# Nanobody swaps against a C_GCAxxG_C_C family protein

Target, a C_GCAxxG_C_C family protein: MSTISQKLYDTAFKYEENNGGCCQCVLGSVKTNLGNISDNLFQAATAMAGGVAASGNTCGACTGAILALGAFKGRDWENFSTSEGNDIKNEMTMVSRKILERFENEFGSFKCSEIQEKLLGKSYKMYVPEEKAAFLEAGGHGPDGCTRVVALAAKWVGEILEEEGLMK

Starting nanobody, numbered sequentially along the chain: QVQLVESGGGLVQAGGSLRLSCAASRSTFTINSMGWYRQAPGKQRELVADIMRDGITIYADSVKGRFTIARDNAKNTAYLQMNSLKPEDTAVYYCNALVKRKEYELLWGQGTQVTVSS

All structures and changes in binding described here are computed predictions, not measurements.

## Trial 1: Y to L at position 104

Is the nanobody with Y to L at position 104 predicted to be a stronger binder, a weaker binder, or unchanged?

Result: A stronger binder, by prediction, and the new running best. In CDR3, Y104 hydrogen-bonds to the backbone of target L34 and rests against L34, F72, M167 and K168. Leucine keeps only the packing with L34 and M167. Binder K100 takes up a bond to the L34 backbone, while binder I58 leaves target K14. These contacts do not clearly explain the gain.

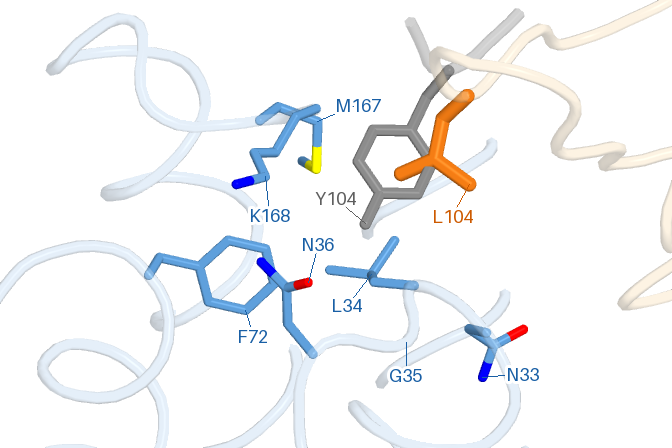
Y to L at position 104 near target L34, F72, M167 and K168, with the old side chain gray, the new one orange and target residues blue. These views use one predicted model apiece and draw its polar contacts as dashes; the text counts only contacts that most of the models share.

## Trial 2: N to L at position 32

Is N to L at position 32 worth synthesizing for tighter binding?

Result: No, predicted binding is far worse. In CDR1, N32 lies against target N33 and hydrogen-bonds to its backbone. Leucine's side chain cannot make that bond, which may be why the variant finds no reliable pose.

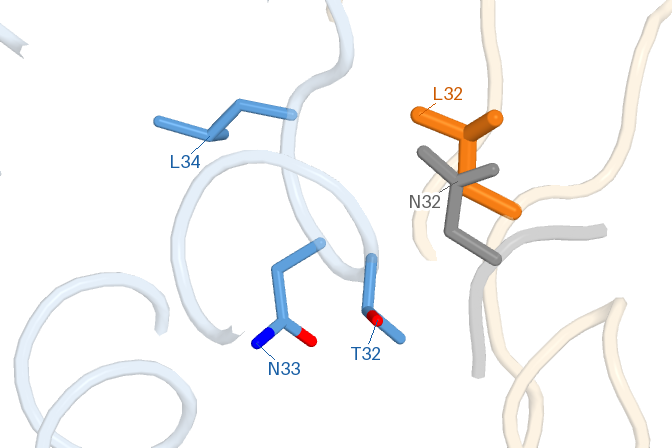
N to L at position 32, beside target T32, N33 and L34.

## Trial 3: D to T at position 50

With D to T at position 50, is the nanobody expected to bind more tightly than the running best?

Result: No, modelled binding is much weaker. D50, in CDR2, forms a salt bridge with target K7. Threonine is shorter and neutral, and its variant has no dependable placement, suggesting that the charge pairing matters.

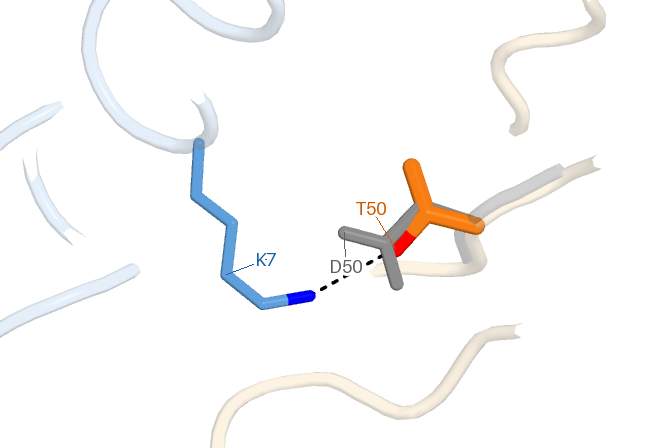
D to T at position 50, with target K7.

## Trial 4: L to S at position 98

How does L to S at position 98 compare with the running best in predicted affinity?

Result: It falls far short. L98, in CDR3, nestles against target I4, K7 and N33. Small, polar serine probably leaves that space poorly filled, and no convincing complex emerges.

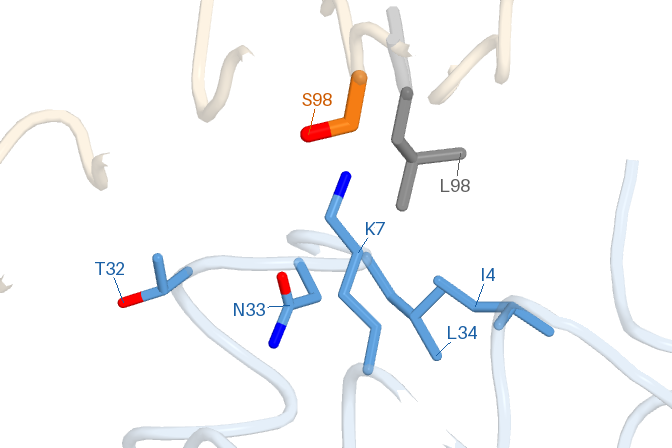
L to S at position 98, near target I4, K7 and N33.

## Trial 5: L to M at position 104

Would L to M at position 104 make the modelled complex more or less stable?

Result: Much less stable, as modelled. Binder L104 touches target L34 and M167, whereas the methionine variant cannot be placed with confidence. Both side chains are hydrophobic, so that property alone seems insufficient. Methionine's flexibility may be a cost.

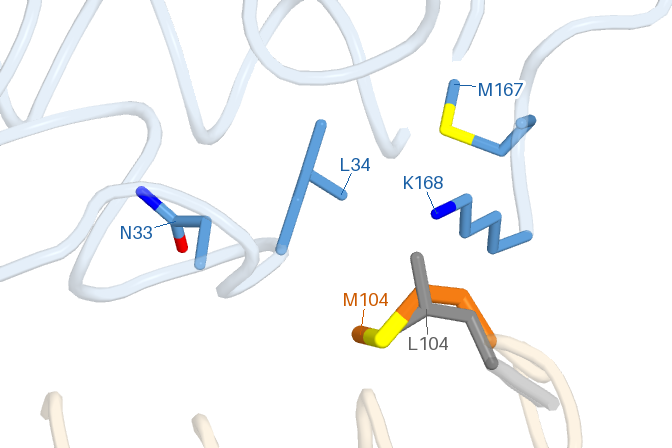
L to M at position 104, near target L34, M167 and K168.

## Trial 6: L to A at position 98

Does L to A at position 98 give a stronger, weaker or unchanged binder?

Result: A far weaker binder is predicted, with an uncertain pose. Alanine is nonpolar but has little reach toward target I4, K7 and N33, which leucine contacts. Together with serine, it suggests that this position needs bulk.

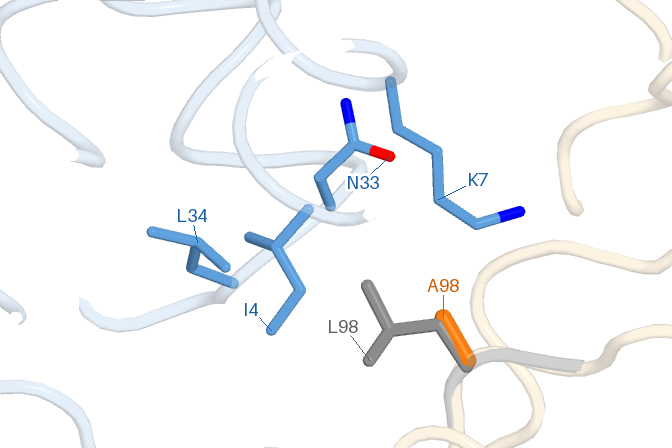
L to A at position 98, overlaid on the earlier design's pose near target I4, K7 and N33.

## Trial 7: N to G at position 96 and L to V at position 98

If tighter binding is the goal, is it worth making N to G at position 96 together with L to V at position 98?

Result: No, the pair is expected to bind far worse. Glycine removes the CDR3 side chain that hydrogen-bonds to target K7, and valine shortens the one meeting I4, K7 and N33. No trustworthy pose results, and the loss cannot be assigned to either swap alone.

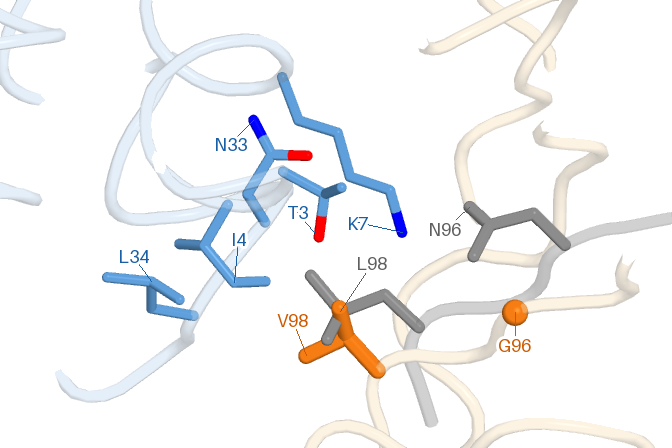
N to G at position 96 and L to V at position 98, near target I4, K7 and N33.

## Trial 8: D to L at position 54

Does D to L at position 54 bind the target more tightly than the running best?

Result: No, computed binding is far weaker. D54, in CDR2, hydrogen-bonds to target Y15, while the leucine variant has no well-defined pose. The lost bond may contribute, or a greasy side chain may simply suit this spot poorly.

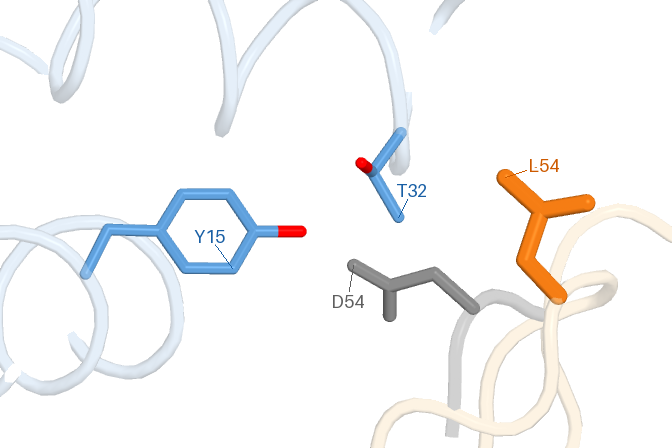
D to L at position 54, with target Y15 and T32.

## Trial 9: M to K at position 52

Where does M to K at position 52 stand against the running best in affinity?

Result: It comes out ahead in the prediction and becomes the running best. In CDR2, M52 rests on target T32. Lysine keeps that contact, adds packing with T11 and hydrogen-bonds to T11 and N33, plausibly suiting these polar neighbours better than methionine does.

Other contacts shift too. Binder Y37 moves from target T3 to D10, where it forms a hydrogen bond, and binder I58 trades D10 for K14. Binder D54 loses its bond to target Y15, so that bond appears dispensable.

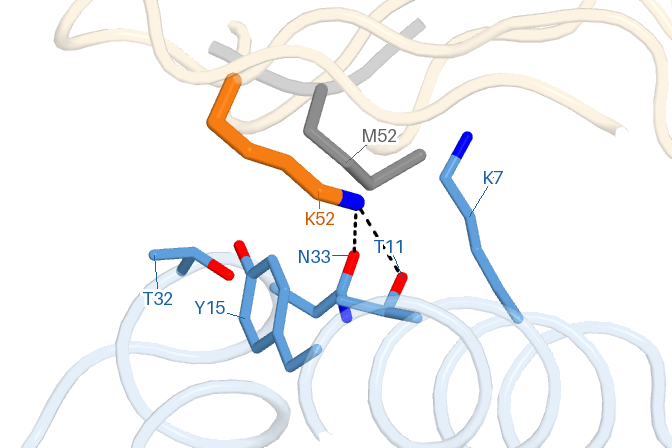
M to K at position 52, near target T11, T32 and N33.

## Trial 10: L to Y at position 106

If L to Y at position 106 goes in, is the complex more or less stable?

Result: Far less stable, according to the prediction. L106, in CDR3, sits against T3 and I4 near the target's N terminus. The tyrosine variant lacks a credible pose, perhaps because its larger, rigid ring crowds this patch.

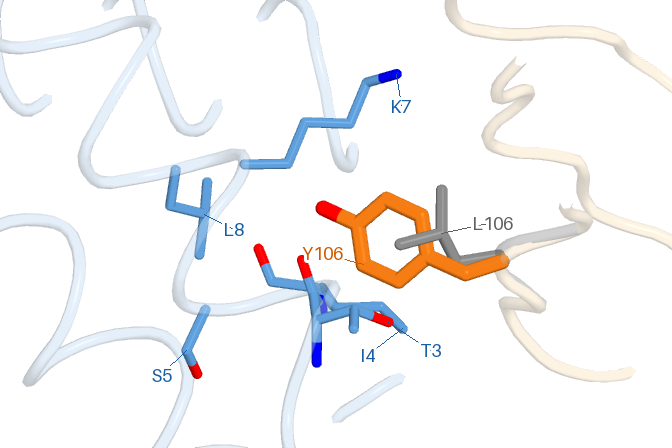
L to Y at position 106, overlaid on the earlier design's pose near target T3 and I4.

## Trial 11: N to L at position 32

Now that the binder carries K52, is N to L at position 32 stronger, weaker or no different?

Result: Predicted binding is far weaker here too. Asparagine lies against target N33 and bonds to its backbone, whereas leucine only grazes it. The side chains are similar in size, so the polar amide is probably what matters.

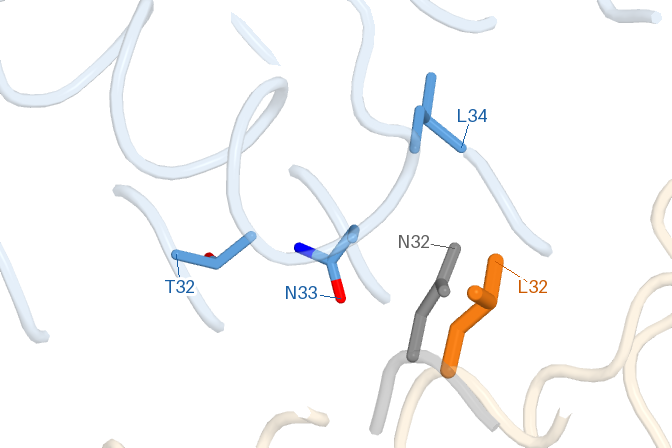
N to L at position 32, shown with target T32, N33 and L34.

## Trial 12: K to G at position 102 and L to Y at position 104

Is K to G at position 102, combined with L to Y at position 104, worth synthesizing for tighter binding?

Result: Yes, likely worth it. Predicted binding improves, and both swaps enter the running best. In CDR3, K102 has no lasting target contact, and glycine just brushes target K168. Tyrosine keeps leucine's packing with target L34 and M167, adds K168 and restores its bond to the L34 backbone.

Glycine might let the loop settle or remove repulsion from K168. Neither swap is tested alone here, but since leucine beats tyrosine in trial 1, the preference at 104 may depend on its surroundings.

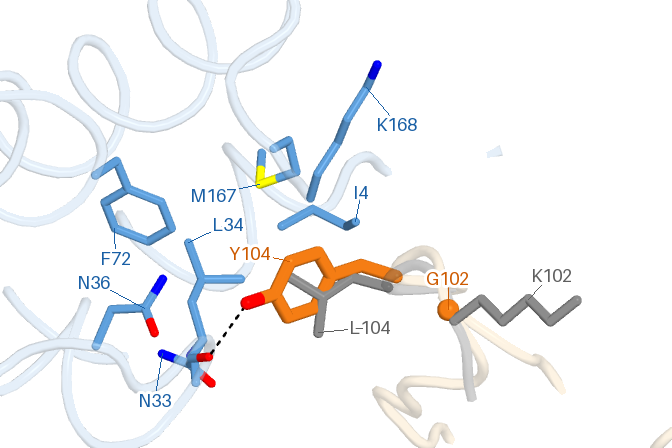
K to G at position 102 and L to Y at position 104, near target L34, M167 and K168.

## Trial 13: L to W at position 98

Is binding tighter with L to W at position 98 than in the running best?

Result: No, it is predicted to be much weaker, and the pose is unreliable. Tryptophan may be too large for the space leucine occupies among target I4, K7 and N33. Smaller residues also fare badly, suggesting a closely fitted site.

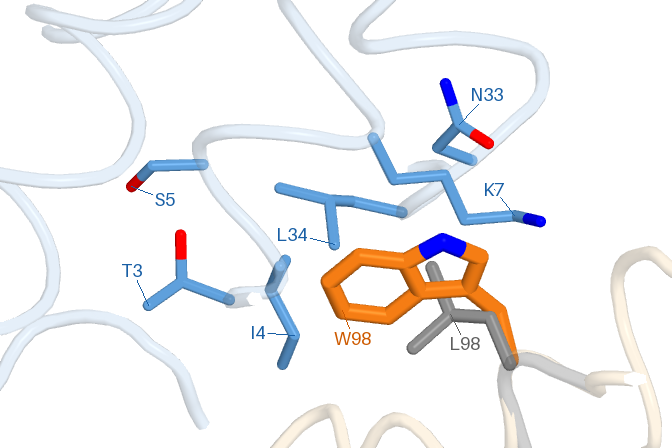
L to W at position 98, overlaid on the earlier design's pose near target I4, K7 and N33.

## Trial 14: S to L at position 33

How does the affinity of S to L at position 33 compare with the running best?

Result: Its computed affinity falls far short. S33, in CDR1, hydrogen-bonds to target K7. Leucine removes the hydroxyl and adds bulk, and either change could explain why no clear binding arrangement emerges.

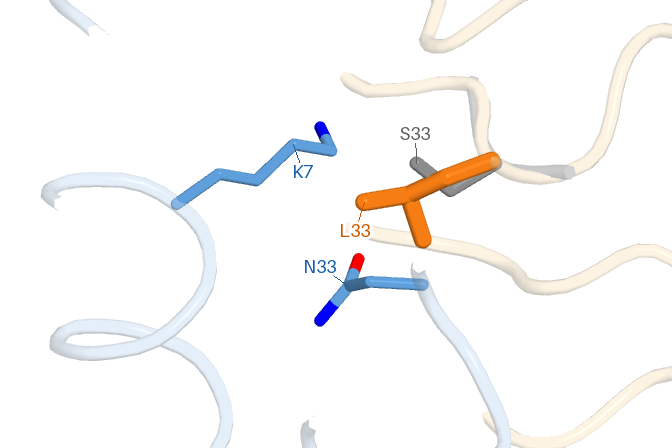
S to L at position 33, overlaid on the earlier design's pose near target K7 and N33.

## Trial 15: K to A at position 52

Would K to A at position 52 leave the complex more or less stable?

Result: More stable, as predicted, so this swap joins the running best. Alanine retains the contact with target T32 but gives up lysine's links to T11 and N33. Binder N32 gains a hydrogen bond to the target's L34 backbone, and binder S33 gains bonds to target N33 and, backbone to backbone, T32. Binder L98 loses touch with target K7, as does binder Y104 with K168.

Lysine's own bonds are evidently not required. A small residue may let CDR1 settle closer, an alternative route to polar contacts with this helix.

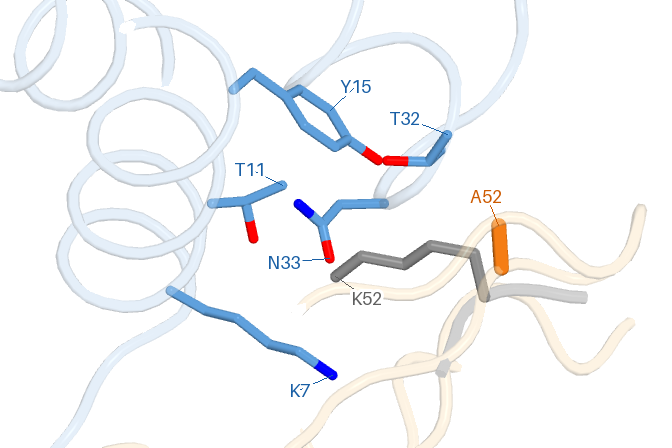
K to A at position 52, near target T11, T32 and N33.

## The final design

The overall best comes from trial 15 and is predicted to bind far better than the starting nanobody, with a confidently modelled interface. Its net swaps are M to A at position 52 and K to G at position 102.

Final sequence: QVQLVESGGGLVQAGGSLRLSCAASRSTFTINSMGWYRQAPGKQRELVADIARDGITIYADSVKGRFTIARDNAKNTAYLQMNSLKPEDTAVYYCNALVKRGEYELLWGQGTQVTVSS

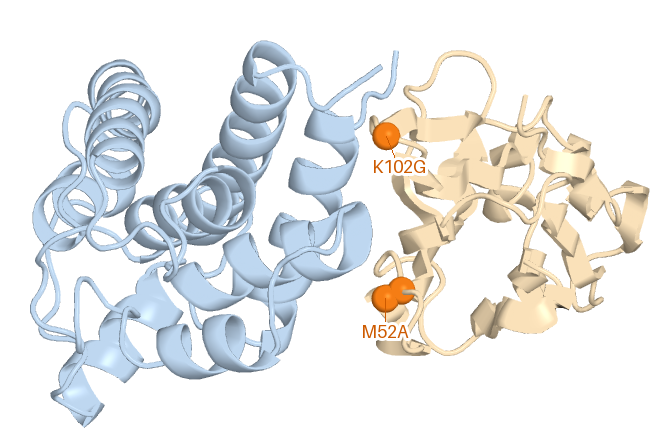
The whole final complex, with the target pale blue, the binder pale orange and side chains that differ from the start as orange spheres.

## What this target wants from a binder

The predictions favor polar partners around target K7: an acid at binder position 50 and a small hydrogen-bonding residue at 33. Binder N96 also bonds to K7, though it is never tested alone. Along target T32 to L34, they favor asparagine at binder position 32 and, at 52, alanine over lysine over methionine.

Leucine is favored at binder positions 98 and 106, both against target I4. At 104, leucine or tyrosine can cover target L34 and M167, with tyrosine accompanied by G102 in the best design. In the final model, binder Y37, I58 and D61 extend the interface along target D10 to Y15, but these positions are untested.

The predictions argue against leucine at binder positions 32, 33 and 54, removing the charge at 50, shrinking or enlarging 98, methionine at 104 and tyrosine at 106.